# Nanobody mutants against MiaB

The target is the tRNA-i(6)A37 modification enzyme MiaB from Cyanophyceae, possibly a single domain of it.

Target sequence: MKAAERSPRYFGRFEEVLVEGENPRDPSQVMGRTRGNRLTFFTGNLAELKGKVVKVKVTEVRPFSLTGEAVELCVSR

Starting nanobody, numbered sequentially along the chain: QVQLQESGGGLVQAGGSLRLSCAASERTDSIIATGWFRQAPGREREFLAQITLLSGSTYYAESVKDRTTISRDNAKNTVYLEMNNLNADDTGIYFCAALVPDPRRKNGLADYWGQGTQVTVSS

Structure prediction before any mutation:
Amino acid sequence: MKAAERSPRYFGRFEEVLVEGENPRDPSQVMGRTRGNRLTFFTGNLAELKGKVVKVKVTEVRPFSLTGEAVELCVSR
Amino acid sequence: QVQLQESGGGLVQAGGSLRLSCAASERTDSIIATGWFRQAPGREREFLAQITLLSGSTYYAESVKDRTTISRDNAKNTVYLEMNNLNADDTGIYFCAALVPDPRRKNGLADYWGQGTQVTVSS
Repeated sequence: MKAAERSPRYFGRFEEVLVEGENPRDPSQVMGRTRGNRLTFFTGNLAELKGKVVKVKVTEVRPFSLTGEAVELCVSR
Repeated sequence: QVQLQESGGGLVQAGGSLRLSCAASERTDSIIATGWFRQAPGREREFLAQITLLSGSTYYAESVKDRTTISRDNAKNTVYLEMNNLNADDTGIYFCAALVPDPRRKNGLADYWGQGTQVTVSS
């Protein structure tokens, strides 16, 4: 198994997520991708966050996606 | 519930190519992403590729990215995996999976898996 797909390294870690969209059945949940291109879902407002990078603490690891909690907005430097 | 059916497996010569299909029982607009995985005998399942169905964005495992293409045909509710330059290490069962919104699940998401299709690469 590739280490990323087994993802003990993801749980509890912080990932920077570029927000691209939202869960179509729950608009309060946005989605984006980590630097490792993992789909990641967390509570947020797409209108405020689309195109921005958010620091997310990973709380659930799934076969090809992550769920987490926003910690802070990683504004562009 | 989403049901997925893989097809296109079988015996392939080394150096050859495969094209697998993953047909979904529901319209692709109810699916967030479709991914392909494989499992060789005695090994754990490994990720190969995924596509986000609304945007068309793709992502590939590093080990296969130079010879693999994932694509979609939304009219047919079907996602394809093409892989070239096959070798014996590519032998295994290939699975598709779908990530689907489900408000009744923890974190609002459910995963559905196909039954798999065997690919065997002969030398």

All structures and binding outcomes here are computed predictions, not measurements.

## S57→F and L99→Q

Relative to the starting design, our first reference, this mutant is predicted to bind far worse. In the reference, CDR3 residue L99 lies against target F41 and F64, while CDR2 residue S57 only grazes target R33. The mutant cannot be placed reliably. A polar amide between aromatic rings is a plausible cost, but the swaps are not tested separately.

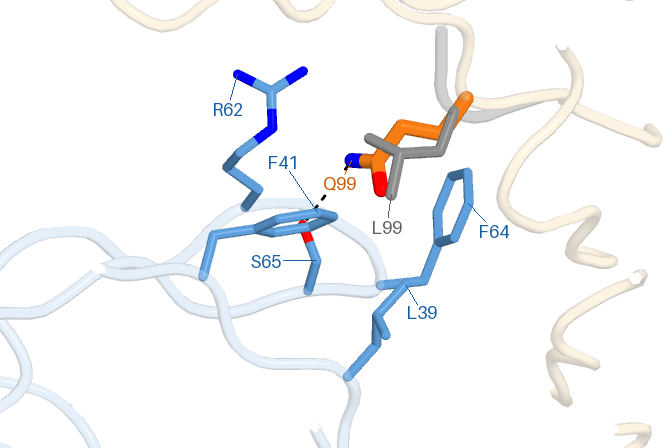
L99→Q near target F41 and F64, with the old side chain gray, the new one orange and target residues blue. The close-ups each come from a single predicted structure, whose polar contacts are dashed; only those that persist from model to model count as bonds in the text.

## T52→W and L109→K

The T52→W, L109→K mutant is predicted to lose much of its affinity. T52 in CDR2 originally hydrogen-bonds to target R33. L109 in CDR3 touches target F41 and makes a backbone hydrogen bond to R62. No dependable complex emerges. Tryptophan may crowd its site, or lysine may sit poorly beside the target's positive R62.

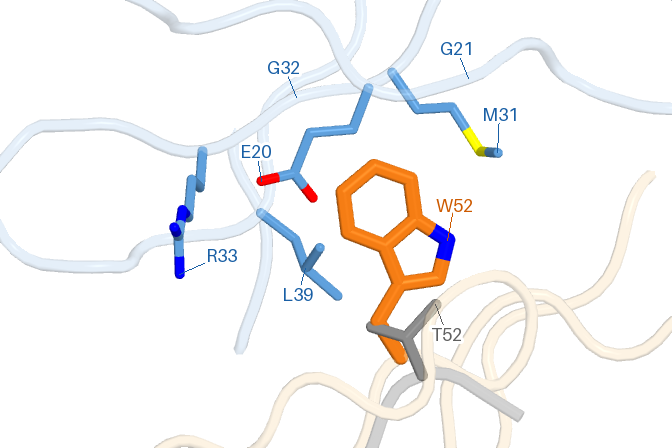
T52→W near target M31, R33 and L39.

## S57→R and N107→P

This mutant is expected to bind about as well as the reference. R57 gains a salt bridge to target E20 but presses against the like-charged R33. In CDR3, P107 keeps contact with target T67 while losing the asparagine's hydrogen bonds to Q29 and E60. Gains and losses may cancel, and neither swap is kept.

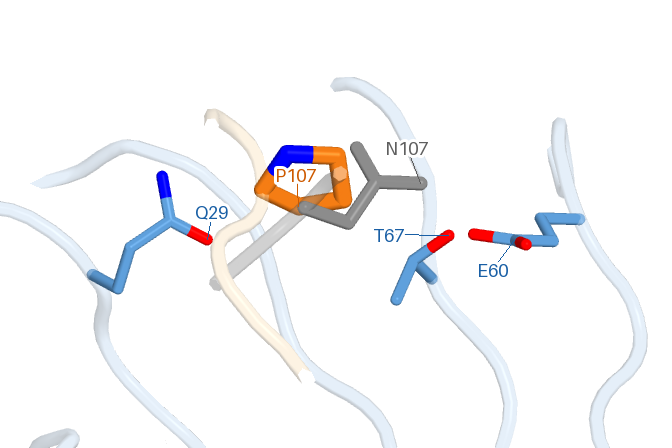
N107→P near target Q29, E60 and T67.

## I32→S and Q50→M

Relative to the reference, this pair is predicted to bind far worse. I32 in CDR1 covers target P24, M31 and F41. Q50 in CDR2 rests on target F64 and hydrogen-bonds to its backbone and to R33. The mutant's placement is uncertain, but serine offers less nonpolar surface and methionine cannot replace the amide's hydrogen bonds, so both may contribute.

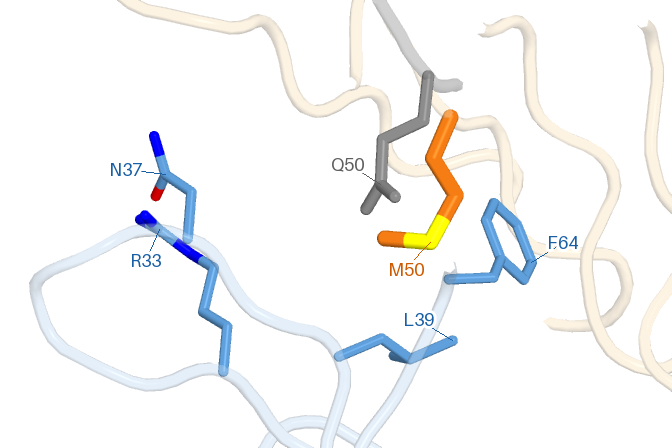
Q50→M near target R33, N37, L39 and F64.

## T52→N

The T52→N mutant keeps its predicted affinity. The hydrogen bond to target R33 disappears, N52 just brushes target L39, and binder L54 picks up target M31. That bond seems dispensable, or at least easily offset. The reference is unchanged.

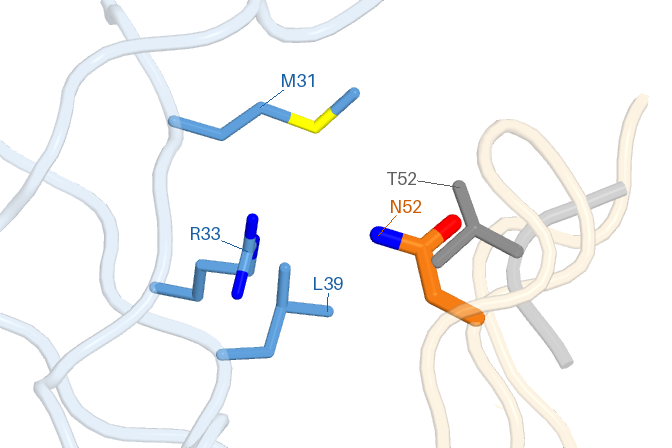
T52→N near target M31, R33 and L39.

## P101→F

The P101→F mutant is expected to bind about as well as the reference. This CDR3 position shifts from target P24 and R25 to N23 and R25, and binder G108 loses its backbone hydrogen bond to N23. An aromatic ring apparently fits without net benefit, and the swap is not kept.

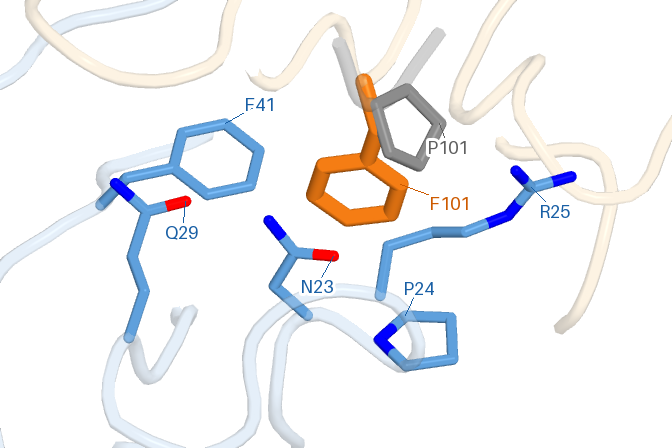
P101→F near target N23, P24 and R25.

## A33→F and D111→Y

Relative to the reference, this mutant is modelled as binding far worse. A33 in CDR1 sits at the edge of contact with target L39 and F64. D111 in CDR3 forms a salt bridge with target R62 and touches P63. With no trustworthy complex to inspect, crowding at binder position 33 and loss of the charge pair both remain possible causes.

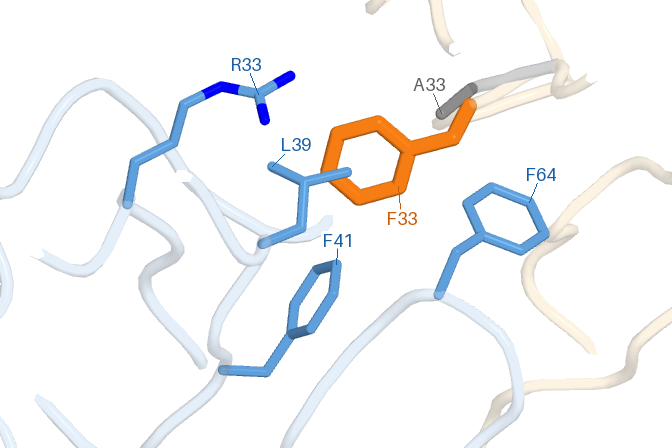
A33→F, with the mutant laid onto the earlier design's pose, near target L39, F41 and F64.

## A97→T

The A97→T mutant is predicted to keep its affinity. Threonine at the base of CDR3 meets target F64 just as alanine does, while binder G108 loses its backbone bond to target N23. The extra bulk finds no new partner, and the reference stands.

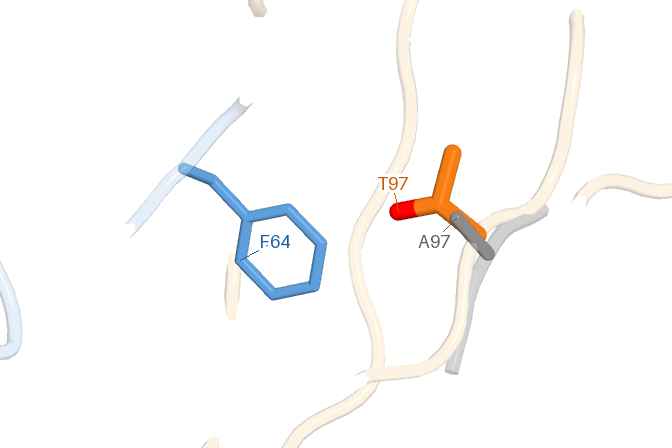
A97→T beside target F64.

## A33→T and D111→E

This mutant is expected to bind much less tightly than the reference, and it has no reliable placement. Glutamate preserves the negative charge facing target R62, so charge alone does not rescue this pair. Its longer reach may be awkward, or binder A33 may have no room to grow beside target L39 and F64.

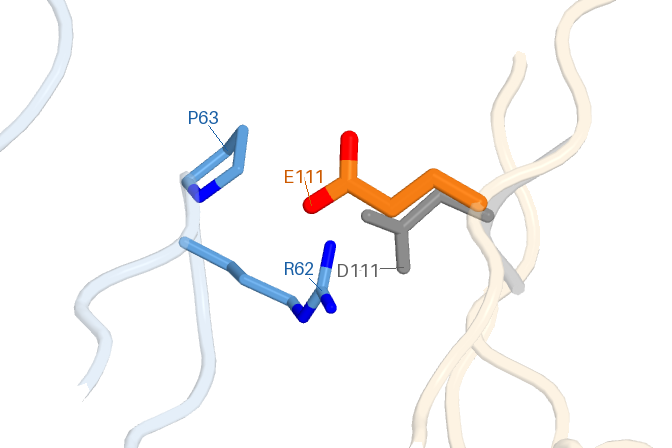
D111→E near target R62 and P63.

## A97→D

Relative to the reference, A97→D is predicted to bind far better. D97 retains target F64 and reaches P63, while binder G108 again loses its bond to target N23. These contacts do not explain so large a gain: aspartate is an unusual partner for nonpolar rings, and no salt bridge appears. This mutant becomes the reference.

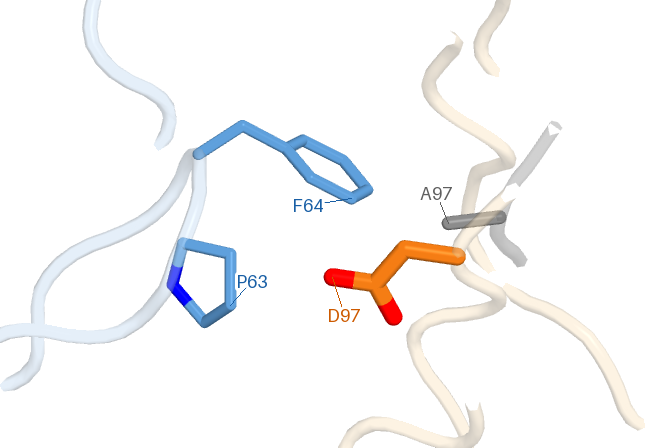
A97→D beside target P63 and F64.

## T34→V and P101→Y

The T34→V, P101→Y mutant gains predicted affinity. In CDR1, V34 stays as marginal to target F64 as threonine is. Y101 leans on target R25 but gives up the proline's contact with N23. Binder D29 gains a backbone hydrogen bond to target R25, binder L54 reaches target P24, and binder T52 loses its bond to target R33. The benefit may come from the loops resettling, and neither swap can be credited alone. Both join the reference.

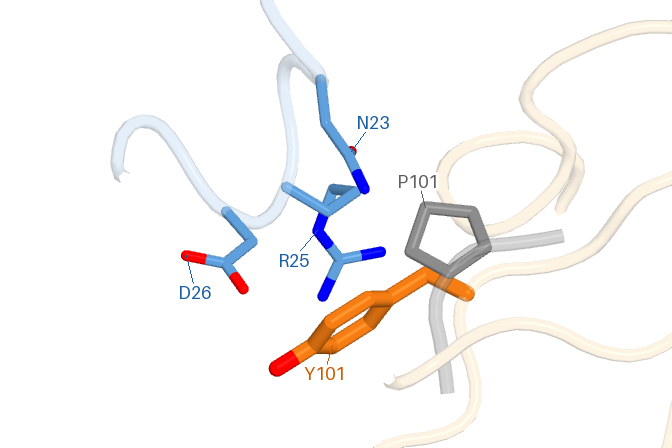
P101→Y near target N23, R25 and D26.

## Q50→Y and L109→Y

This mutant is expected to bind more tightly than the reference. Y50 trades glutamine's hydrogen bond to target R33 for one to the N37 backbone, and spreads across R33, L39 and F64. Y109 preserves leucine's contacts with target F41 and R62, adding hydrogen bonds to N23 and Q29.

Elsewhere, the binder's T58 backbone bonds to target R33, and Y101 touches target N23 and bonds to D26, although binder N107 loses contacts with target Q29 and T67. Tyrosine plausibly suits both sites because its ring covers nonpolar surface while its hydroxyl reaches polar neighbors. The two swaps enter the reference together.

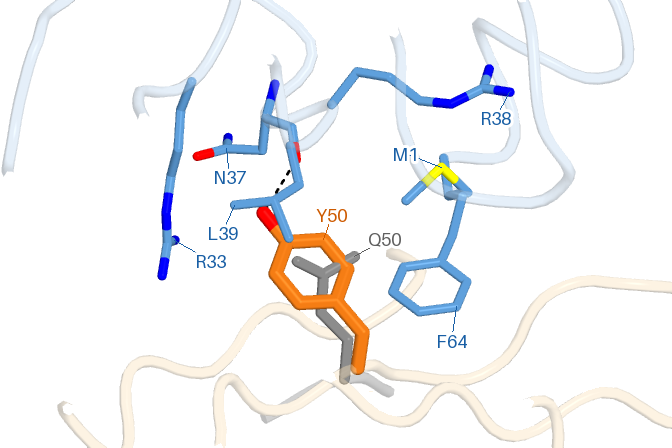
Q50→Y near target R33, N37, L39 and F64.

## L99→Y and Y101→H

Relative to the reference, this pair is modelled as binding far worse. L99 occupies the space by target F41 and F64, and Y101 lines target N23, R25 and D26, hydrogen-bonding to the last. The mutant yields no convincing complex. Tyrosine may overfill the leucine's site, and the shorter histidine may miss D26. Both mutants that replace L99 fare badly, though each carries a second swap.

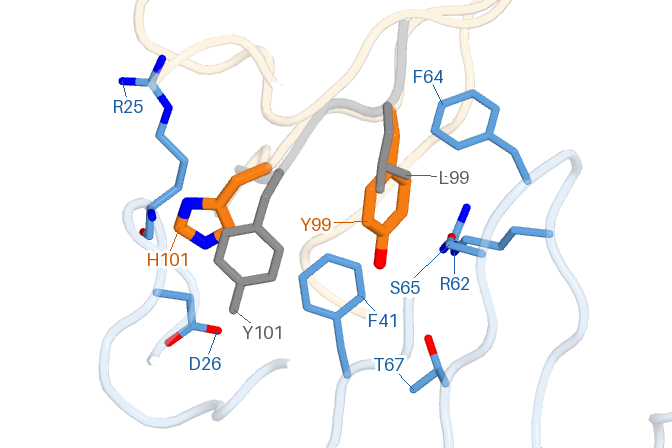
L99→Y and Y101→H near target R25, D26, F41 and F64.

## I32→S and S57→T

The I32→S, S57→T mutant loses predicted affinity. S32 still meets target F41 but no longer P24, while T57 settles against target R33. Binder D97 loses target P63 and Y101 loses target R25. New bonds from binder Y109 and D111 to target R62 apparently do not compensate. As with the earlier I32→S pair, lost nonpolar coverage is a reasonable suspect, and the reference stands.

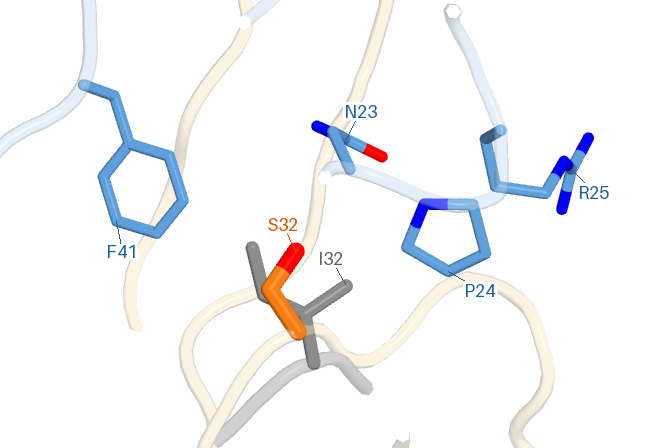
I32→S near target P24 and F41.

## T52→Y

The T52→Y mutant is expected to bind about as well as the reference. Where threonine touches target L39, tyrosine also covers M31 and F41 and hydrogen-bonds to the E22 backbone. The contacts do not explain why this brings no gain. The position accepts a large ring here, so size alone is a doubtful explanation for the earlier T52→W pair. The swap is not kept.

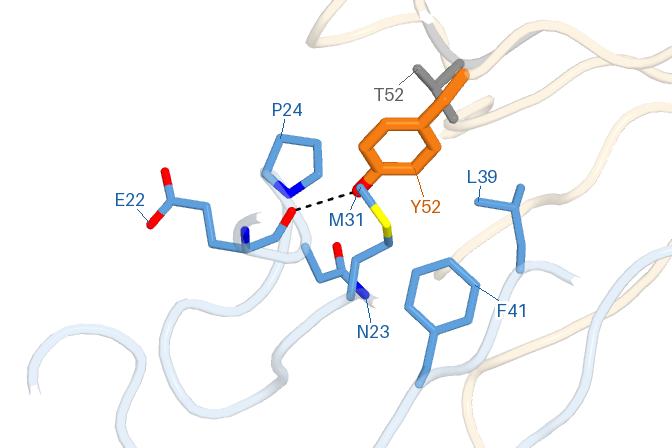
T52→Y near target E22, M31, L39 and F41.

## D29→L and Y109→Q

Relative to the reference, this mutant is predicted to bind worse. In CDR1, L29 preserves the backbone bond to target R25 but removes a negative charge near it. Q109 still touches target F41 and R62 and bonds to Q29, exchanging N23 for T67. Binder N107 regains target Q29 and T67, and D111 forms a salt bridge with target R62, but binder I32 loses target P24. Losing the ring or the charge may outweigh the added polar contacts. Neither swap is kept.

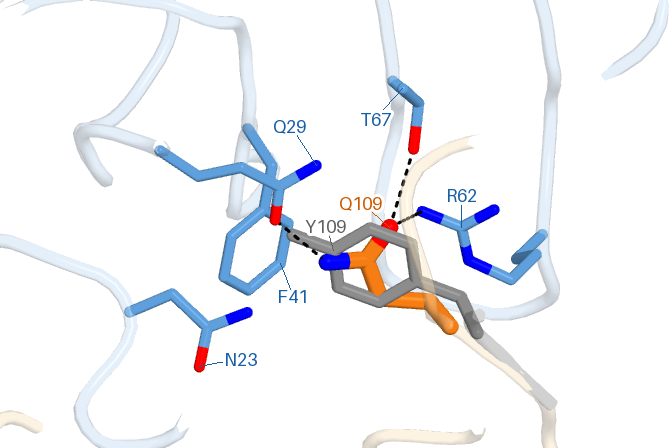
Y109→Q near target N23, Q29, F41, R62 and T67.

## The final reference

The best design carries T34→V, Q50→Y, A97→D, P101→Y and L109→Y. It is predicted to bind far better than the start, with a confidently modelled interface.

Final sequence: QVQLQESGGGLVQAGGSLRLSCAASERTDSIIAVGWFRQAPGREREFLAYITLLSGSTYYAESVKDRTTISRDNAKNTVYLEMNNLNADDTGIYFCDALVYDPRRKNGYADYWGQGTQVTVSS

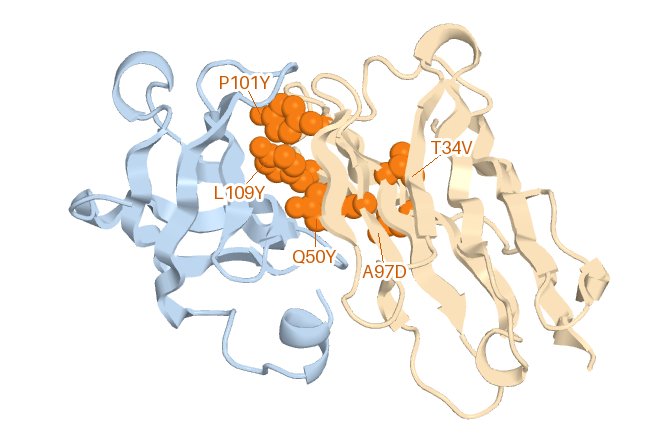
The final complex, with the target pale blue, the binder pale orange and the side chains that differ from the start as orange spheres.

## What this target wants from a binder

The predictions favor nonpolar coverage of target F41, P63 and F64, supplied by binder I32 and L99 and framework residues F37, F47 and W113. Around this core they favor tyrosines at binder positions 50, 101 and 109, which combine ring contacts with hydrogen bonds to target N37, D26, and N23 and Q29, respectively. These tyrosines arrive in paired swaps, one alongside V34, so their individual worth is uncertain. Aspartate at binder position 97, beside target P63 and F64, is the only improvement isolated to a single swap, though its mechanism is unclear.

Binder position 52 is tolerant, and extra contacts there bring no predicted gain. With the caveat that all the evidence comes from double mutants, the predictions argue against shrinking I32, enlarging A33, replacing L99 or D111, or putting lysine or glutamine at binder position 109.